# Mutating a nanobody against TnpV

The nanobody covers a mostly helical surface of TnpV from Bacillaceae, where leucines and phenylalanines lie among acidic and basic side chains, with a loop alongside. Every structure and outcome here is computed rather than measured, with effects judged by comparing modelled interfaces.

Target: MKNTLTYFKNKKGQLIPEIQTSNDPKYARPLGKWGKMALKYLQETNPIRFMELQMNGTLQEKMHKINDQAADKFLLIFDQLVEKDPAPITEDVLVKTRHLNHLKLQAEEFVRNEIYESLASQIPNDPY

Starting nanobody: EVQLLESGGGLVQPGGSLRLSCAASGRTSVALVMGWFRQAPGKGREFVATIYLYFDYIYYGDSVKGRFTISRDNSKNTAYLQMNSLRAEDTAVYYCAASKRAYGPVYNPEFYAYWGQGTQVTVSS

Predicted structure:
């Protein structure tokens, strides 16, 4: 198998090498909100680790993995919160919506904190 | 108990459009996820689209992506399926489905505990 650099031309007419981060098509898709949040946090708090992952071509795979795991965890936590604190039985849609939005914010805070703690405690090459 | 009532089915020419509605009612209208499935004669039930009522999550089956749009109006407890660029293979009975759970396999009919009676969509010349 031959690795051949390809180039694209940017808006200024410069030839820029196309750097492959993954050949797996499941990582060519856009990141979701959790992955974008994780990426931003990594860039801001550990730029050396960010550059390592970018240079070795695993950044997109790792961010997508975090994104997908966080999305699943969010829904699981939300279900647990609704089970413990069900929406009021009412015909008033606004009351029900406010309650569920409150639980949504709680689930989001939980997941966000887990992502931040995971990235803050990480040793290079995923010790666990 | 959640009760679902579909409307908006009918006969349409290829390339045409239809808009399906699914109204949820009952004292337990606490559905968190609503979706659409379809069943053509002699075929199994196929996932069409699903929407989370309180999040920004929307999912489409591969055969309808780009042509169908799911949306919701929580003030009316209603989900909508806008079907554009209809083809003969879209002919089916369309079923609305709902779940009180947010976590699970939304493409799988077994995730949904509540079902409407279905509305016929026929695409022919």
């Amino acid at each position: 198998m031959k690795n051949t650099l390809t180039y694209f031309k940017n808006k200024k007419g410069q030839l820029i090498p196309e750097i492959q981060t993954s050949n797996d098509p499941k990582y060519a898709r856009p990141l979701g909100k959790w992955g974008k949040m994780a990426l931003k946090y990594l860039q801001e708090t550990n730029p050396i680790r960010f550059m390592e992952l970018q240079m070795n071509g695993t950044l997109q795979e790792k961010m997508h993995k975090i994104n997908d795991q966080a999305a699943d965890k969010f829904l699981l936590i939300f279900d647990q919160l609704v089970e413990k604190d069900p929406a009021p039985i009412t015909e008033d849609v606004l009351v029900k919506t406010r309650h569920l939005n409150h639980l949504k914010l709680q689930a989001e805070e939980f997941v966000r904190n887990e992502i931040y703690e995971s990235l803050a405690s990480q040793i290079p090459n995923d010790p666990y | 108990e959640v009760q679902l009532l579909e409307s908006g089915g009918g006969l349409v020419q290829p390339g045409g459009s239809l808009r399906l509605s699914c109204a949820a009612s009952g004292r337990t209208s606490v559905a968190l996820v609503m979706g659409w499935f379809r069943q053509a004669p002699g075929k199994g039930r196929e996932f069409v689209a699903t929407i989370y009522l309180y999040f920004d999550y929307i999912y489409y089956g591969d055969s309808v992506k780009g042509r169908f749009t799911i949306s919701r109006d929580n003030s009316k407890n209603t989900a909508y399926l806008q079907m554009n660029s209809l083809r003969a293979e879209d002919t089916a009975v369309y079923y609305c489905a709902a779940s009180k759970r947010a976590y699970g396999p939304v493409y799988n009919p077994e995730f949904y505990a509540y079902w409407g009676q279905g509305t016929q969509v026929t695409v022919s010349s």

Numbering runs sequentially along each chain, without an antibody scheme. Mutations are always in the binder, and the starting nanobody is the first running best.

## 1. T28K/Y103H

In CDR1, T28 has no steady contact. In CDR3, Y103 lies against target D72, L75 and L76, with a backbone hydrogen bond to target D79. The design is predicted to bind more tightly and becomes the running best.

K28 reaches target I89, while H103 keeps the tyrosine's contacts and adds a hydrogen bond to target D72. Either could be responsible.

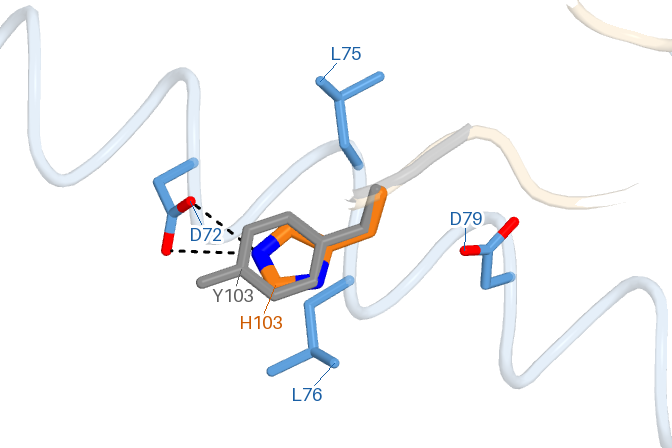
Y103H beside target D72, L75, L76 and D79, with the old side chain gray, the new one orange and target residues blue. Only one of the repeated predictions is pictured each time, with dashes for its possible hydrogen bonds; the discussion ignores those that don't recur across predictions.

## 2. Y57W

Y57 in CDR2 rests on target L75. Swapping in tryptophan leaves predicted binding about the same, so tyrosine stays.

W57 touches both target F74 and L75, and binder L32 picks up target L100, but the extra contact brings no clear benefit.

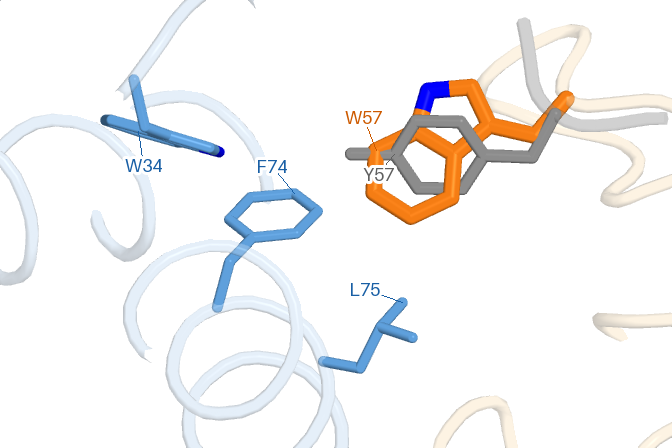
Y57W with target W34, F74 and L75.

## 3. V30R/A102N

V30 in CDR1 grazes target A87, K96 and L100, and the backbone of A102 in CDR3 hydrogen-bonds to target D79. Given these mutations, the variant is expected to fall far short of the running best.

It has no reliable modelled placement. Arginine near target K96 could be repelled, or asparagine could crowd CDR3, but the effects cannot be separated.

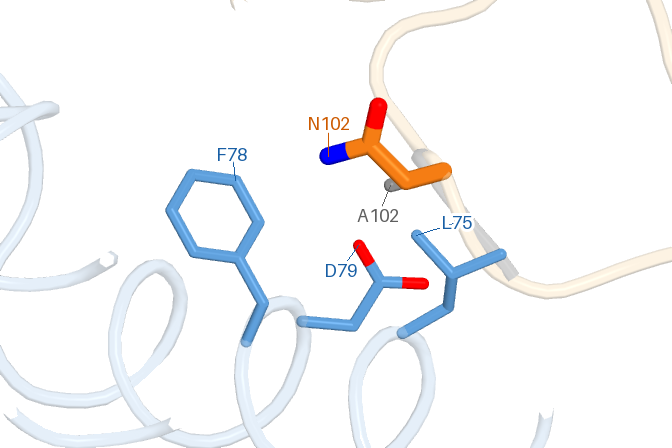
A102N overlaid on the earlier pose, near target L75, F78 and D79.

## 4. H103I

H103 hydrogen-bonds to target D72 and touches target L75 and L76. With isoleucine there, the modelled complex weakens, so histidine stays.

I103 keeps the leucine contacts and the backbone bond to target D79, but loses target D72. Binder G26 and R27 gain backbone bonds without making up the difference, suggesting that the polar contact matters.

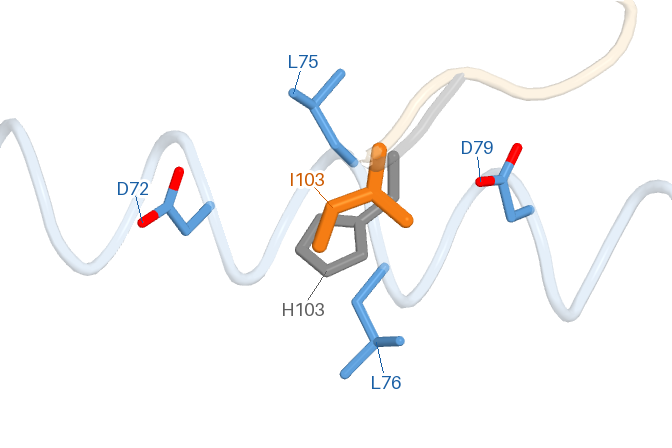
H103I with target D72, L75, L76 and D79.

## 5. K28I/A102N

K28 lies against target I89, and A102 has its backbone bond to target D79. The pair is a predicted loss for binding and is dropped.

I28 only brushes target K96. N102 adds a hydrogen bond to target D79 and touches target L75 and F78, but the pose shifts and binder L32 leaves target F78. The new contacts may come at the expense of the overall fit, though neither mutation is isolated.

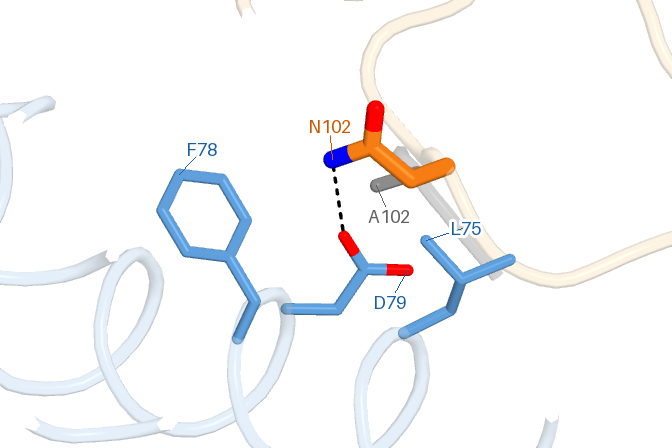
A102N with target L75, F78 and D79.

## 6. Y57I

Here isoleucine replaces the ring resting on target L75. The result is predicted to bind about as tightly as the running best, which is unchanged.

I57 hardly reaches that leucine. Since tryptophan is also neutral, this contact probably contributes little.

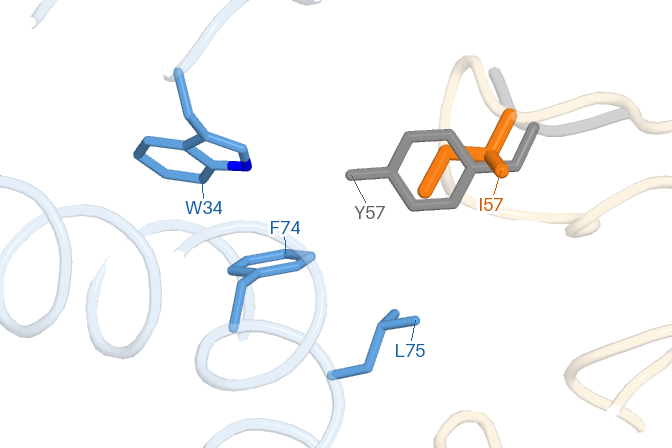
Y57I with target W34, F74 and L75.

## 7. R101K

R101 in CDR3 makes only glancing contact with target D79. Swapping in lysine leaves an about equally good binder in the prediction, and arginine stays.

K101 sits more closely against the aspartate. Both residues are positive, which may make them interchangeable here.

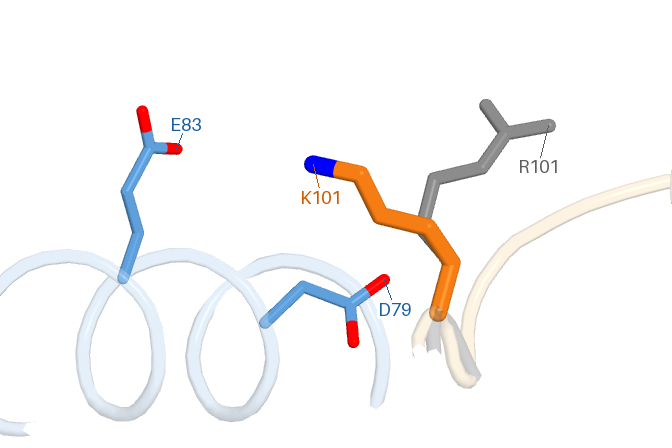
R101K near target D79 and E83, with the old binder overlaid on the new pose.

## 8. S29G/H103R

S29 in CDR1 skims target K96, while H103 hydrogen-bonds to target D72. This variant is expected to surpass the running best, and both mutations carry forward.

R103 forms a salt bridge with target D72 and keeps the contacts with target L75, L76 and D79. Arginine plausibly suits this spot because its long stem can lie along leucines while its charge reaches the aspartate.

The backbones of binder G29 and G26 also bond to target K96, and binder R27 pairs backbone to backbone with target T90, although binder Y52 loosens from target L75. Glycine may help CDR1 settle, so either mutation could contribute.

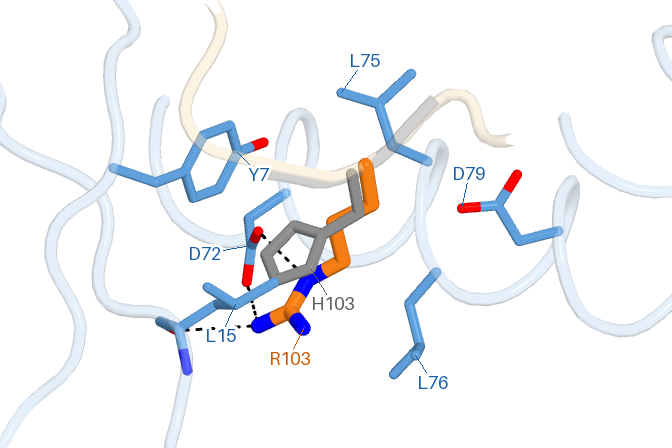
H103R near target D72, L75, L76 and D79, with the old binder overlaid on the new pose.

## 9. D56S/R103V

D56 in CDR2 has no steady contact, whereas R103 holds the salt bridge to target D72. Owing to this pair, the complex is predicted to weaken, and neither mutation is kept.

S56 likewise finds no partner. V103 keeps target L75, L76 and D79 but loses D72. That is the likelier cause, outweighing new contacts from binder Y52 and N74, though D56S is not tested alone.

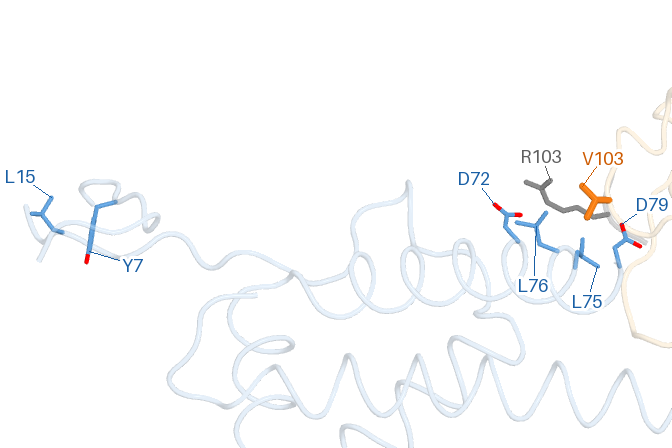
R103V with target D72, L75, L76 and D79.

## 10. Y52N/I58F

In CDR2, Y52 lightly touches target L75 and I58 has no steady contact. The combination is a large predicted loss and is discarded.

The model cannot place this binder with confidence. Such sparse original contacts don't explain that, but one or both residues may support the loop's shape.

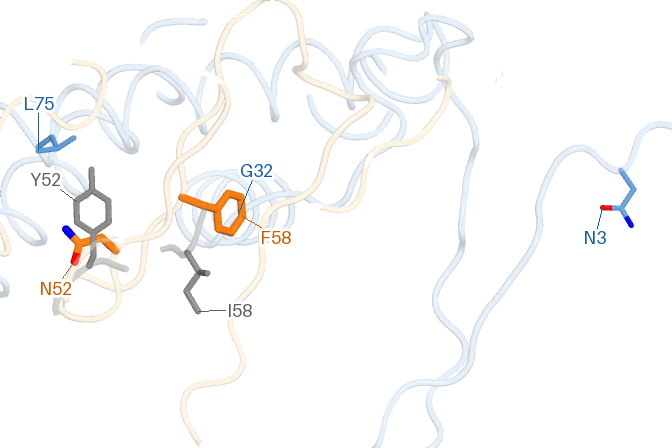
Y52N/I58F with target N3, G32 and L75.

## 11. A102F

A102 now nestles against target F78, with its backbone bonded to target D79. The phenylalanine variant is predicted to bind far more loosely, so alanine stays.

No dependable pose emerges. A ring probably cannot fit where the backbone comes so close to the helix, consistent with both designs carrying the larger asparagine faring poorly.

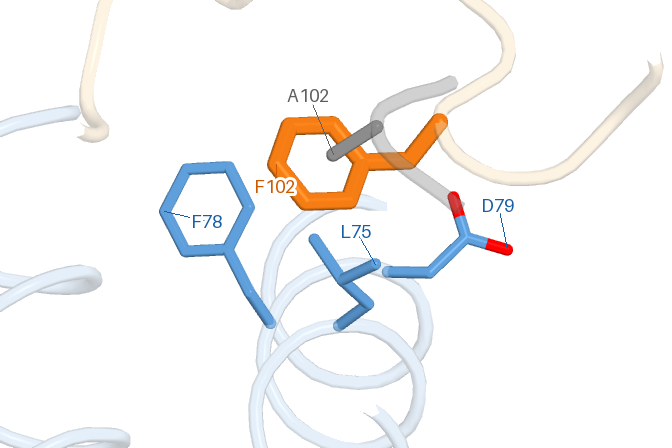
A102F with target L75, F78 and D79.

## 12. Y52K/Y54S

Y52 grazes target L75. Y54, also in CDR2, lies against target T97 and L100, with a backbone bond to target K104. Swapping in lysine and serine leaves a much weaker predicted binder, which is set aside.

Its placement is uncertain. Losing both rings plausibly strips hydrophobic cover, and lysine may be unwelcome beside leucine, but either mutation could dominate.

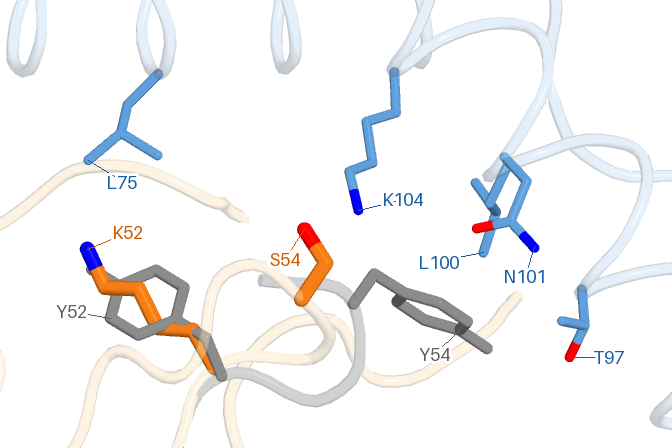
Y52K/Y54S overlaid on the earlier pose, near target L75, T97, L100, N101 and K104.

## 13. R103Y

This mutation trades the arginine paired with target D72 for the original tyrosine. The variant is expected to fall short of the running best, so arginine stays.

Y103 touches target D72, L75 and L76 and keeps the backbone bond to target D79, while binder Y52 regains target L75. The salt bridge is gone, however, and this single mutation is the cleanest evidence for its value.

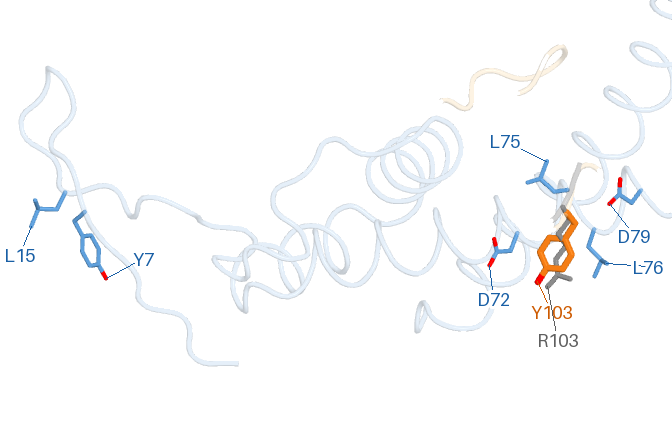
R103Y with target D72, L75, L76 and D79.

## 14. R103Y/G104R

R103 bridges to target D72, while its CDR3 neighbor G104 has no steady contact. With both mutated, the modelled complex weakens, and the running best stands.

Y103 again makes no salt bridge, and R104 finds no steady partner. The positive charge apparently needs to be at position 103 to help.

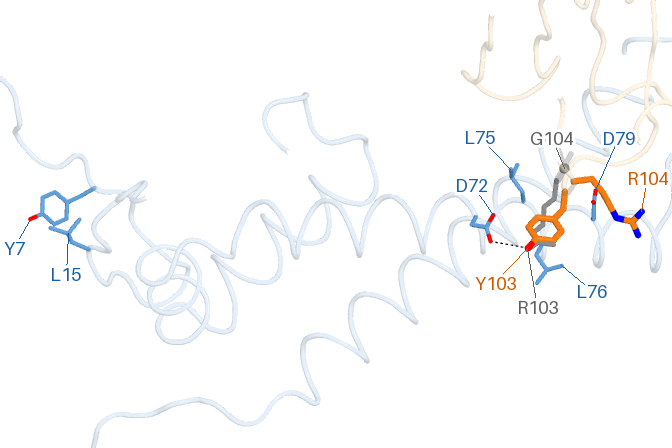
R103Y/G104R with target D72, L75, L76 and D79.

## 15. F55A

F55 in CDR2 presses against target F74, L75, F78 and K104. Mutating it to alanine is a predicted gain for binding and gives a new running best.

A55 only brushes target F74, but the pose shifts. Binder Y54 gives up target T97 and K104 for F78 and N101, and binder Y52 settles onto target L75. Despite its contacts, the phenylalanine may have been holding its neighbors away from a better fit.

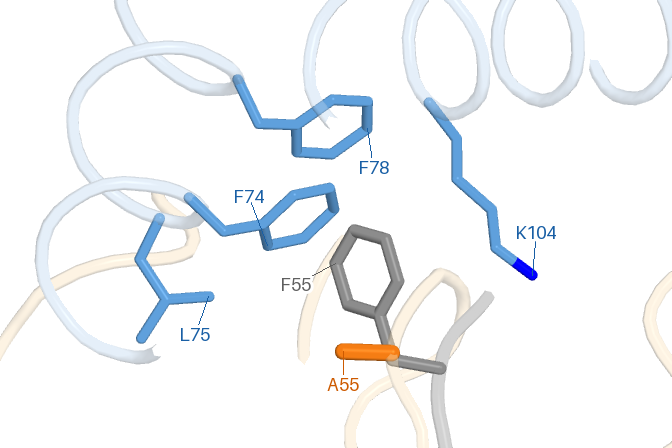
F55A with target F74, L75, F78 and K104.

## What the predictions favor

The overall best is design 15, carrying T28K/S29G/F55A/Y103R. Its interface is confidently modelled, and it is predicted to bind far better than the starting nanobody.

Final sequence: EVQLLESGGGLVQPGGSLRLSCAASGRKGVALVMGWFRQAPGKGREFVATIYLYADYIYYGDSVKGRFTISRDNSKNTAYLQMNSLRAEDTAVYYCAASKRARGPVYNPEFYAYWGQGTQVTVSS

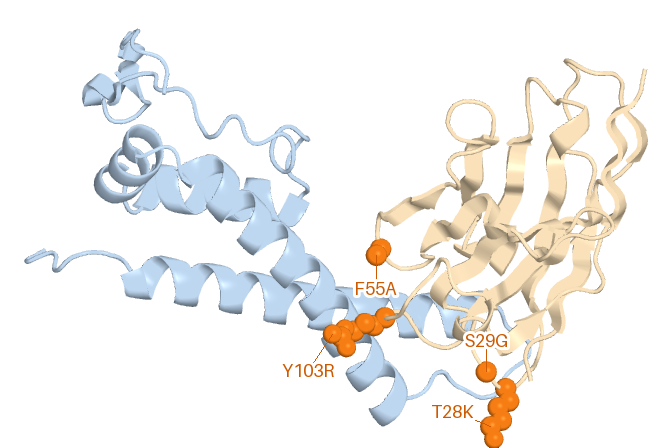
The final complex, with the target pale blue, the binder pale orange and side chains that differ from the start as orange spheres.

In CDR3, the predictions favor arginine at 103, reaching past target L75 and L76 to D72, and a small residue at 102. The backbone at both positions bonds to target D79.

Target L75, F78 and L100 take hydrophobic cover from binder V30, L32, Y52 and Y54, with alanine favored over phenylalanine at binder position 55. Binder positions 57 and 101 tolerate the substitutions tried.

In CDR1, G26, R27 and G29 make backbone bonds to target K96, and R27 also pairs with target T90. G29 and K28 are never isolated, and K28 has no steady final contact. In the framework, N74 and N77 meet target T97 and V93, respectively.

The predictions argue against bulk at binder position 102, side chains at 103 that cannot bond to target D72, and, less certainly, replacing the tyrosines at 52 and 54.